This site asks an antibody to cover exposed hydrophobic side chains on a set of β-strands while satisfying the acidic and basic residues among and beside them. The target is an EF-Tu/IF-2/RF-3 family GTPase from Gammaproteobacteria, possibly just one domain of it.

Target sequence: IPEPERAIDKPFLMPVEDVFSISGRGTVVTGRIERGVIKVGDEIEIVGIRPVQKTTVTGVEMFRKLLDQGQAGDNAGLLLRGTKLD

Starting antibody Fv: VH: QVQLQETGGGLVQPGGSMKISCVTSGFLFKNLTSSWVRQSPGKGLEWVAEILNKLQGYTTYYAPSVKGRFTVSRDDSQNMVYLQMNNLRAEDTGIYYCAQYPPFSRGMDYWGQGTTVTVSS VL: DIVLTQTPLTLPVSPGQRATISCRASQSLLYNGYNSLNWYQQKPGQPPKLLVHAASNLESGVPARFSGSGSGTDFTLTIHPVEPEDFATYYCQQSNDYPWTFGGGTKLEIK

A model of the two together, with the target as the first chain:
Amino acid sequence: IPEPERAIDKPFLMPVEDVFSISGRGTVVTGRIERGVIKVGDEIEIVGIRPVQKTTVTGVEMFRKLLDQGQAGDNAGLLLRGTKLD
Amino acid sequence: QVQLQETGGGLVQPGGSMKISCVTSGFLFKNLTSSWVRQSPGKGLEWVAEILNKLQGYTTYYAPSVKGRFTVSRDDSQNMVYLQMNNLRAEDTGIYYCAQYPPFSRGMDYWGQGTTVTVSS
Amino acid sequence: DIVLTQTPLTLPVSPGQRATISCRASQSLLYNGYNSLNWYQQKPGQPPKLLVHAASNLESGVPARFSGSGSGTDFTLTIHPVEPEDFATYYCQQSNDYPWTFGGGTKLEIK
Repeated sequence: IPEPERAIDKPFLMPVEDVFSISGRGTVVTGRIERGVIKVGDEIEIVGIRPVQKTTVTGVEMFRKLLDQGQAGDNAGLLLRGTKLD
Repeated sequence: QVQLQETGGGLVQPGGSMKISCVTSGFLFKNLTSSWVRQSPGKGLEWVAEILNKLQGYTTYYAPSVKGRFTVSRDDSQNMVYLQMNNLRAEDTGIYYCAQYPPFSRGMDYWGQGTTVTVSS
Repeated sequence: DIVLTQTPLTLPVSPGQRATISCRASQSLLYNGYNSLNWYQQKPGQPPKLLVHAASNLESGVPARFSGSGSGTDFTLTIHPVEPEDFATYYCQQSNDYPWTFGGGTKLEIK
């Protein structure tokens, strides 16, 4: 029986719970993925700051495991390419 | 900057119990995973236990050698991590390090100076 | 449990020379393109210090004379040239599967 795909079918959205930088590695954002799917290599927009910034997701992590993607319902960390977020 | 300090070590008899603590300075603590790593003379380093951050449900993991006897916990409001050690054995003797790391780290980035636990009659 | 075997146990070298330390894992440490194998330096009376993470990535502040390489089950830490402050014990450690495990250590000694 296929899963309901309503949340996965929507555009990716993850409200950010925390932001921090790891020296030599980049910026990490953490939160619960509310909608959609995020994959390593995807470009995302960071909204709620001006101007809106685009960056690439270079890593996805859950429970100490480095994954190629995350989806709605997951509590994940995302590693972002090179951009300072404040 | 992250700085760690362990406390609570000492001498304990076999079968006894001891609680050791780690305090972390800095605002990053709530985002870090905290591990306990011990080192005995001649045996090298042994990972003992760890506790993940709040986002990951404060999930805990234990080495088989200590599972059922040791309990790791944390208090994010006081930047504290604890290791409750019960039914101690001679082979639990060693220096216990608090070691912590952020998401996406494959290693353990931050280490305290250690606290010594000696299990002996 | 993943067993890490380090060779040699003791490595005598003179300053200025190359040191090569080996770590072999009982199972592959490669997962989703990442090798979760780390290297630490430990001097007497001090905690371990992370040098290399994920096989080949140097930690901030670690001198370029240190390098890590390898994939899967076979990994190497190289120091070239060896400096007087490098005499210490080196450990590999895996974070691919619980429980995390360390190698037995390699003591780098003055020749």

Every structure and binding verdict here is a computed prediction, with nothing measured. Numbering runs sequentially along each chain, without an antibody scheme. Each variant is built on and compared with the baseline, the best design so far.

Initially, heavy-chain F104 in CDR-H3 lies against target V28, G59 to E61, L66 and G77 to L79. Heavy-chain R106 pairs with target E61, while heavy-chain D109 and light-chain E59 pair with target R25.

## Variant 1

If I had to sum up heavy-chain P103H with light-chain H53W and N96K, the prediction would be "far worse". The original residues touch target F20, R25 and K65, respectively. All three replacements are larger, so crowding is plausible, but there is no reliable pose to check.

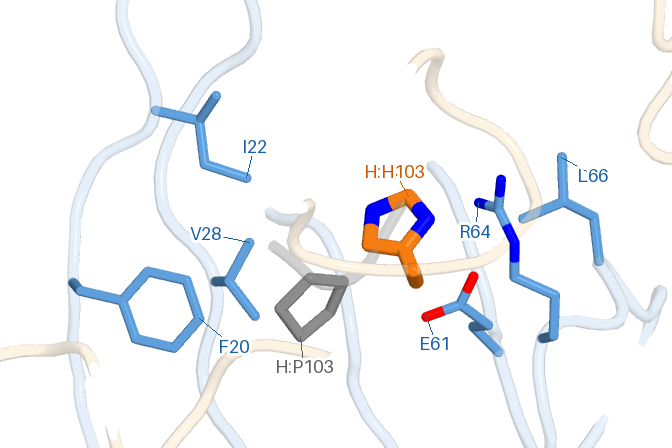
Heavy-chain P103H laid onto the baseline pose near target F20, V28 and E61, with the old side chain gray, the new one orange and target residues blue. In every panel, a dashed line is a polar contact in that particular model; only those that persist from model to model count as bonds in the text.

## Variant 2

The computed verdict on heavy-chain L28I, P103Y and R106Y is weakened binding. In the baseline, the first two positions rest on target F20, and the arginine forms a salt bridge with target E61. Tyrosine cannot supply that charge, which may matter, though the new arrangement is uncertain.

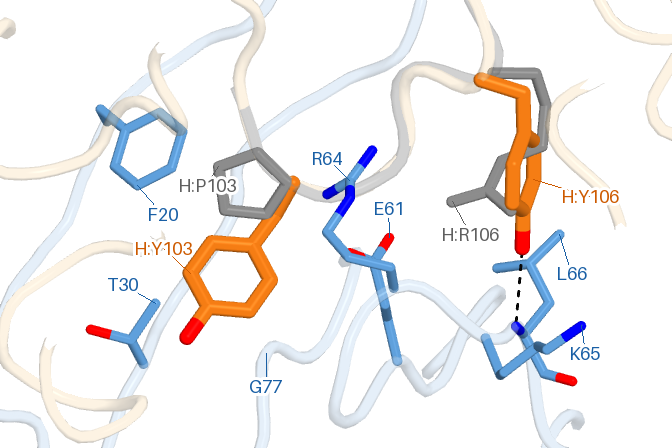
Heavy-chain P103Y and R106Y with target F20, E61 and R64.

## Variant 3

Predicted binding for heavy-chain D109E seems weaker than the baseline's. This CDR-H3 acid keeps its salt bridge to target R25, but heavy-chain R106 loses its bridge to target E61 and a backbone hydrogen bond to target R64. The extra methylene may shift the loop.

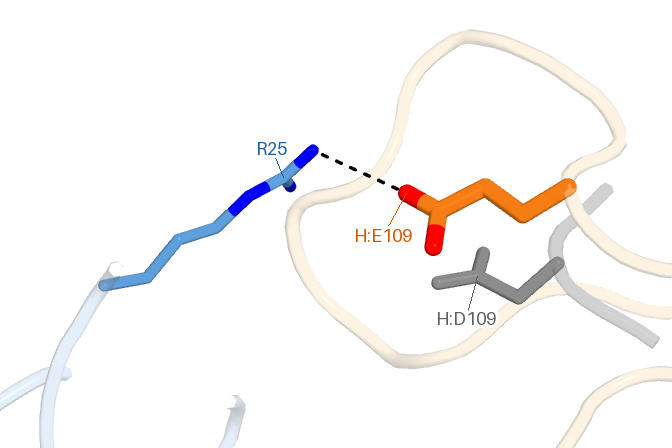
Heavy-chain D109E with target R25.

## Variant 4

According to the prediction, heavy-chain F104N and G107A with light-chain Y34D bind far worse. Polar groups replace two rings that cover target L66, and a methyl appears where glycine grazes target R64. I suspect lost hydrophobic packing, but no dependable pose emerges.

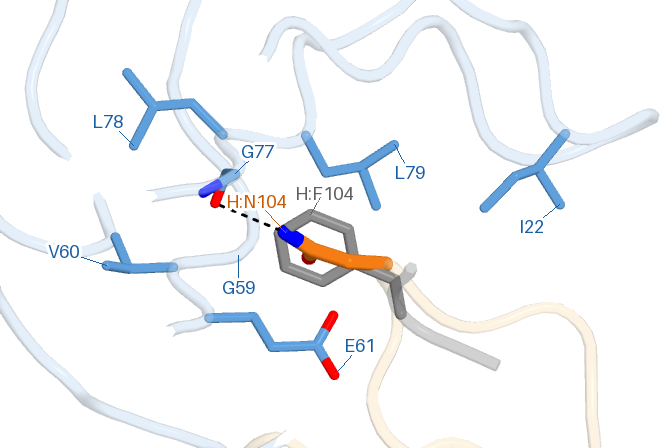
Heavy-chain F104N with target V60, E61 and L79.

## Variant 5

Heavy-chain N31I with light-chain H53D gives a modelled gain in affinity. In CDR-H1, isoleucine trades a hydrogen bond to target D18 for packing and still touches target F20. The framework aspartate makes a salt bridge with target R25, which histidine only leaned against. Either could outweigh a lost backbone hydrogen bond between heavy-chain R106 and target R64. Both mutations enter the baseline.

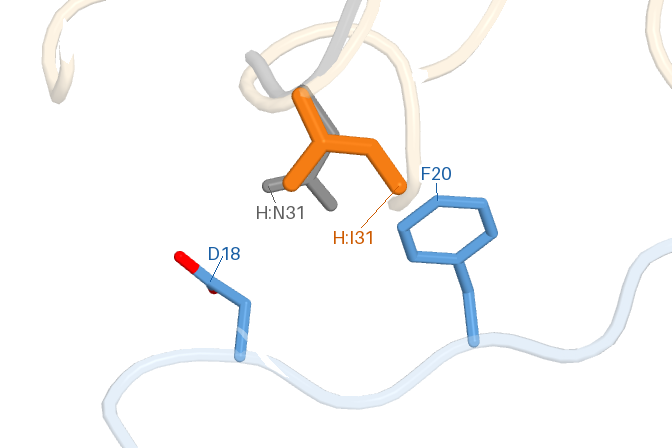
Heavy-chain N31I with target D18 and F20.

## Variant 6

In a word, light-chain S60K is predicted to be neutral. The CDR-L2 serine only brushes target S23, whereas lysine packs against it and hydrogen-bonds to it. Ordering a flexible side chain may cancel the benefit, and the baseline stays.

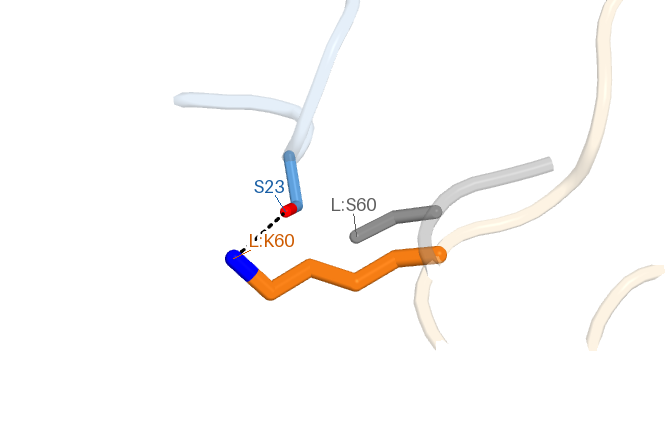
Light-chain S60K with target S23.

## Variant 7

For heavy-chain I31H with light-chain N96Y, the predicted verdict is worse binding. Histidine still touches target D18 and F20, but the CDR-L3 tyrosine drops asparagine's backbone hydrogen bonds to target R64 and K65. That loss is a plausible cause, although neither mutation is tested alone.

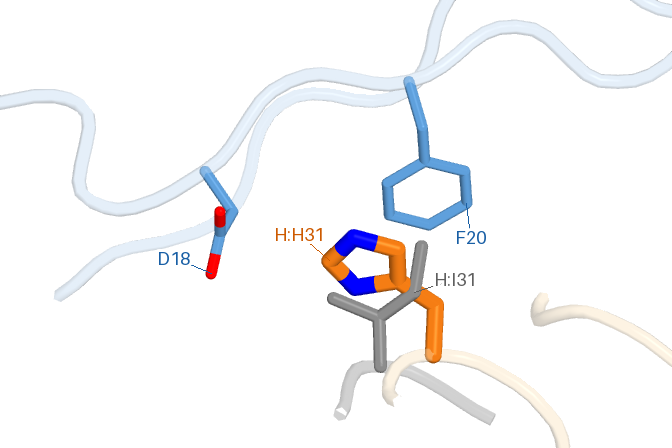
Heavy-chain I31H with target D18 and F20.

## Variant 8

With heavy-chain T59I and light-chain N32L, modelled binding looks far weaker. Isoleucine improves contact with target F63, and leucine packs against target L66 and L67 but cannot keep asparagine's hydrogen bond to the L66 backbone. Heavy-chain contacts with target F20, R25 and N75 also suffer, and the added packing apparently cannot compensate.

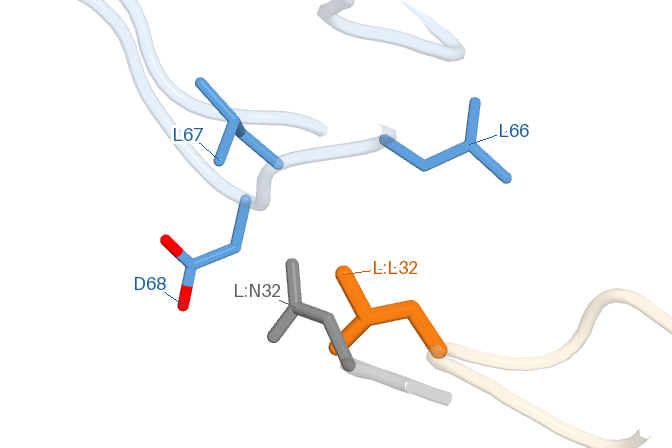
Light-chain N32L with target L66, L67 and D68.

## Variant 9

The prediction has heavy-chain F104L with light-chain N32D and S60K binding far worse. No trustworthy pose results. Since S60K alone is neutral, suspicion falls on shrinking the central phenylalanine or placing an acid beside the target L66 backbone.

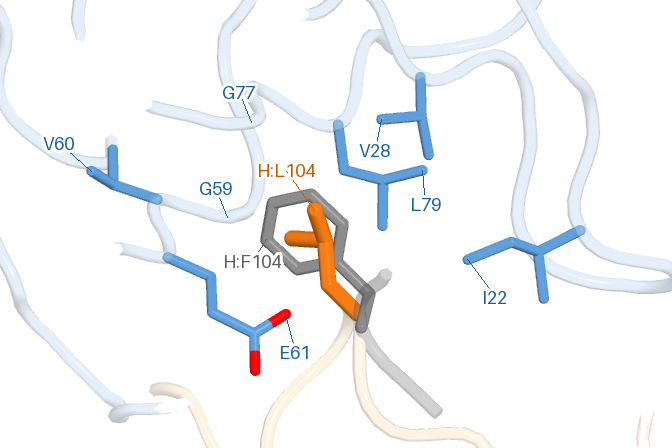
Heavy-chain F104L with target V28, E61 and L79.

## Variant 10

Heavy-chain S105T with light-chain S95A brings essentially no change in computed affinity. Threonine packs against target R25 where serine hydrogen-bonded, and makes a backbone hydrogen bond to target R64. Alanine gives up only a marginal touch on that same R64. The trades seem to balance, and neither is kept.

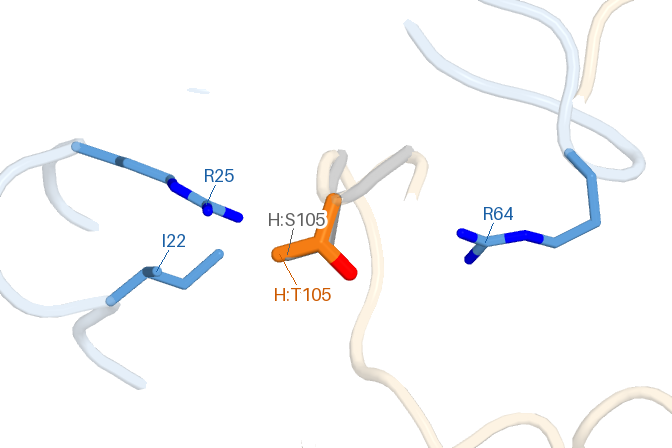
Heavy-chain S105T with target I22, R25 and R64.

## Variant 11

My one-word summary of the prediction for light-chain S95D is "worse". Serine grazes target R64, while aspartate finds no lasting target partner. Heavy-chain R106 loses its bridge to target E61 and its hydrogen bond to the target R64 backbone, perhaps because the new acid diverts it.

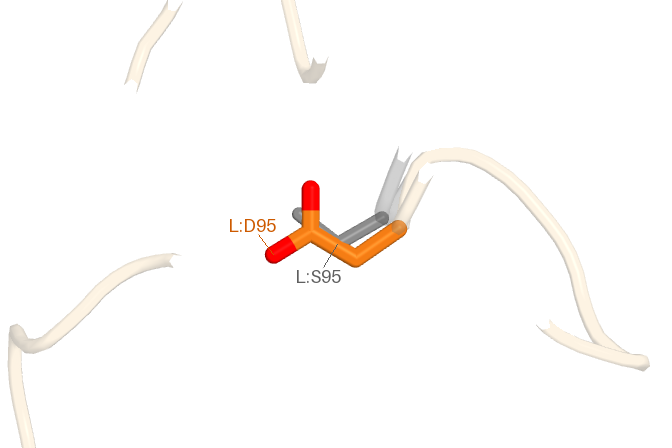
Light-chain S95D, with no target residue near enough to draw.

## Variant 12

The modelled verdict on heavy-chain I31R with light-chain E59D is steady binding. Arginine gains a salt bridge to target D18, but heavy-chain K30 loses its own, and the shorter light-chain acid lets go of target R25. The new bridge seems merely to replace an old one, and the baseline stands.

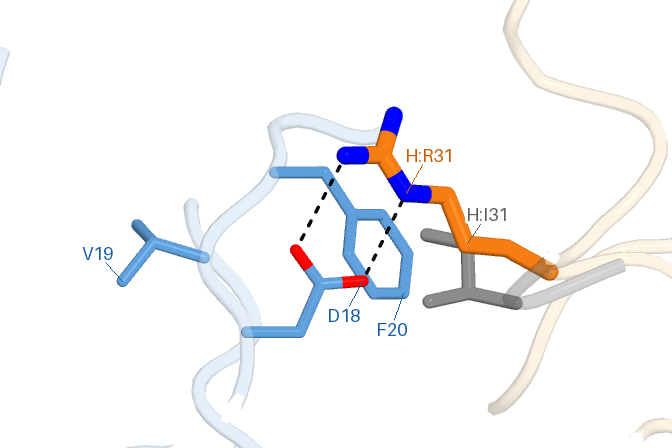
Heavy-chain I31R with target D18, V19 and F20.

## Variant 13

Expected binding for heavy-chain F104Y with light-chain N32M and D53W falls far below the baseline. The mutations add a hydroxyl at the hydrophobic center and remove polar partners of the target's L66 backbone and R25. Any could hurt, and the pose is too uncertain to say which.

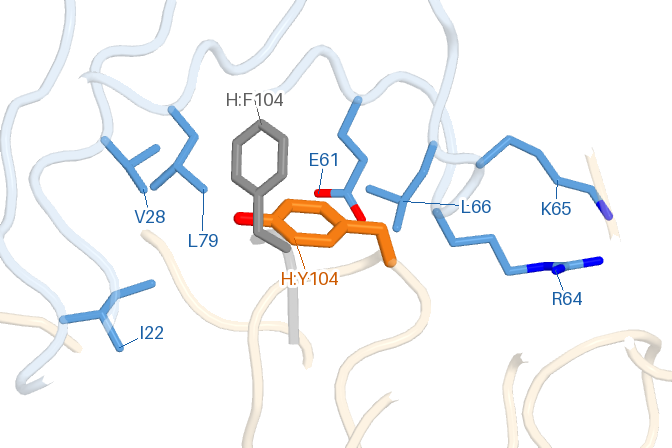
Heavy-chain F104Y laid onto the baseline pose near target V28, E61 and L79.

## Variant 14

Heavy-chain P103G with light-chain Y34F and S60K is predicted to bind far worse. Glycine may loosen CDR-H3 where proline meets target F20, while phenylalanine lacks the hydroxyl of the ring beside target L66. Without a credible pose, both explanations remain guesses.

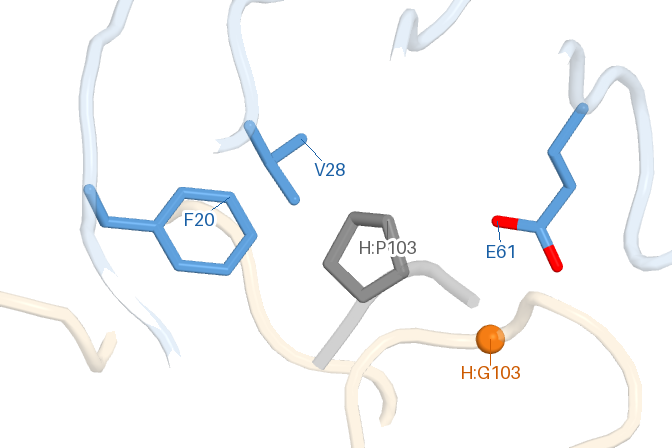
Heavy-chain P103G laid onto the baseline pose near target F20, V28 and E61.

## Variant 15

Light-chain N32T with Y34L produces a large loss in computed affinity. Leucine still packs against target L66, but threonine loses the hydrogen bond to that residue's backbone, and light-chain Y31 leaves target K65. This suggests CDR-L1 needs a precise fit as well as hydrophobic contact.

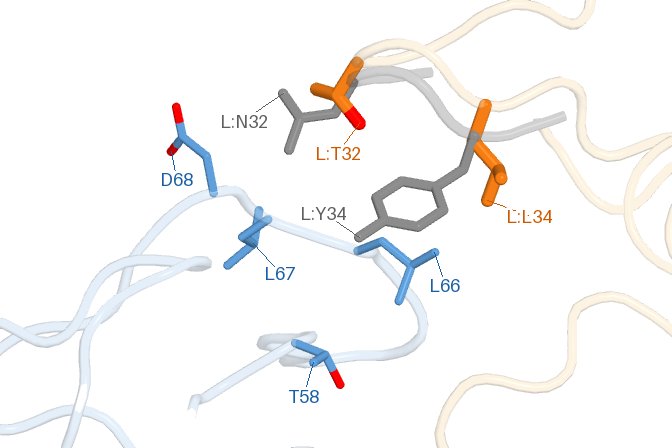
Light-chain N32T and Y34L with target L66, L67 and D68.

## Variant 16

Put briefly, heavy-chain P103Q with light-chain D53R is predicted to be far worse. A polar amide replaces the proline against target F20, and a positive charge replaces the acid paired with target R25. Repulsion is a reasonable inference, though the complex cannot be placed reliably.

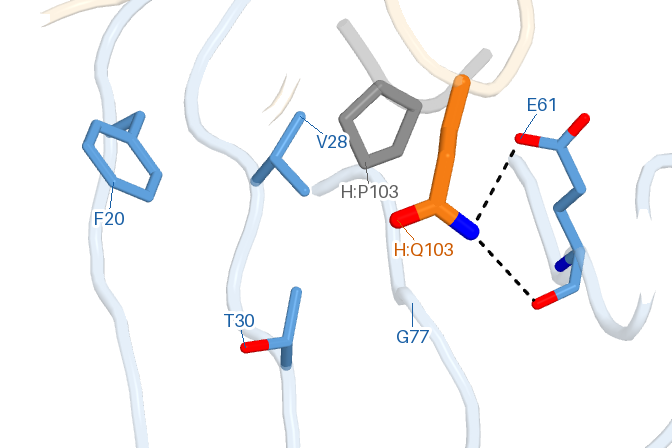
Heavy-chain P103Q with target F20, V28 and E61.

## Variant 17

For heavy-chain P103L and D109E with light-chain S36Y, the computed verdict is improved binding. Leucine keeps proline's contact with target F20 and also reaches target V28 and E61. Glutamate preserves the bridge to target R25. Where serine had no stable contact, the CDR-L1 tyrosine packs against target K65 and hydrogen-bonds to the target L66 backbone.

D109E alone hurts on the earlier baseline, so I suspect the gain comes from the other two filling unused space. All three carry forward.

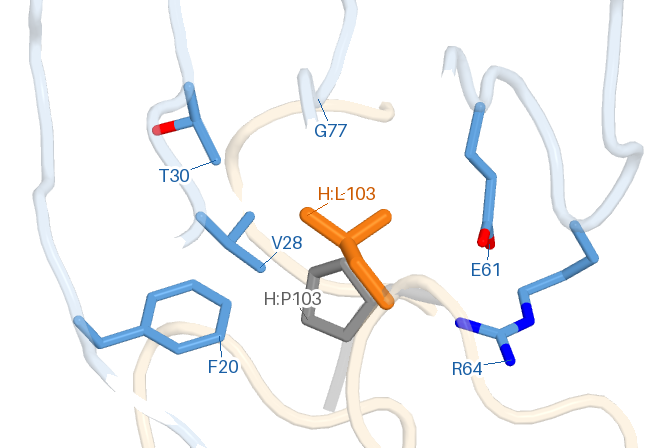
Heavy-chain P103L with target F20, V28 and E61.

## Variant 18

Predicted binding for heavy-chain N53I seems stronger than the baseline's. Neither side chain at this CDR-H2 position holds a target contact, and heavy-chain Q56 actually loses packing against target M62 and hydrogen bonds to the target F63 and N75 backbones. The contacts do not explain the gain. The mutation is kept.

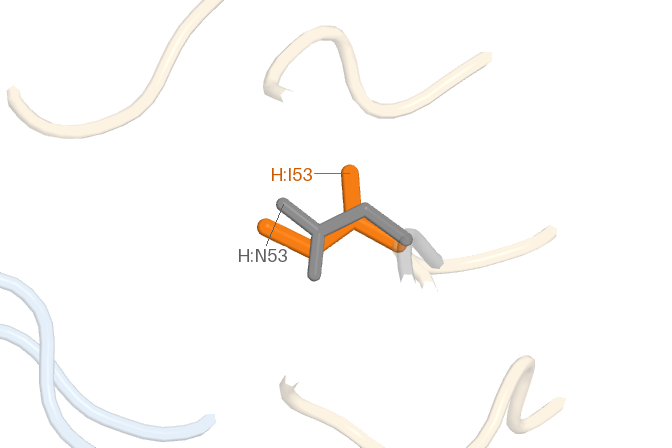
Heavy-chain N53I, with no target residue near enough to draw.

## What the predictions favor

Variant 18 is the overall best, predicted to bind far better than the start, with a confidently modelled interface. It carries heavy-chain N31I, N53I, P103L and D109E, plus light-chain S36Y and H53D.

Final sequence: VH: QVQLQETGGGLVQPGGSMKISCVTSGFLFKILTSSWVRQSPGKGLEWVAEILIKLQGYTTYYAPSVKGRFTVSRDDSQNMVYLQMNNLRAEDTGIYYCAQYPLFSRGMEYWGQGTTVTVSS VL: DIVLTQTPLTLPVSPGQRATISCRASQSLLYNGYNYLNWYQQKPGQPPKLLVDAASNLESGVPARFSGSGSGTDFTLTIHPVEPEDFATYYCQQSNDYPWTFGGGTKLEIK

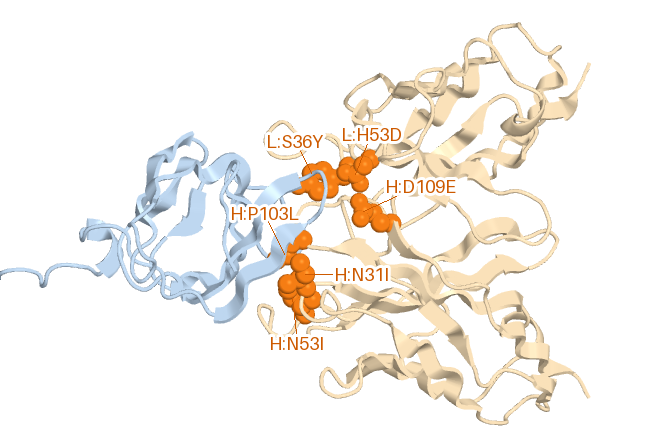
The final complex, with the target pale blue, the binder pale orange and side chains that differ from the start as orange spheres.

The predictions favor a hydrophobic center: phenylalanine at heavy-chain 104 across the strands, leucine at heavy-chain 103 against target V28, and CDR-H1 packing around target F20. Along the target's K65 to D68 stretch, they favor light-chain N32 for hydrogen bonding and tyrosines at light-chain 34 and 36 for packing.

Around that center, they favor complementary charges: heavy-chain R106 for target E61, and acids at heavy-chain 109 and light-chain 59 for target R25. Light-chain D53 also pairs with that arginine when introduced, though this contact is absent from the final model.

Avoid replacing heavy-chain F104 or light-chain N32 and Y34, and avoid polar, aromatic or glycine residues at heavy-chain 103, bearing in mind that these warnings all come from combined mutations. An acid at light-chain 95 is disfavored on its own. Judge any new contact by what it displaces, since adding one does not always improve predicted binding.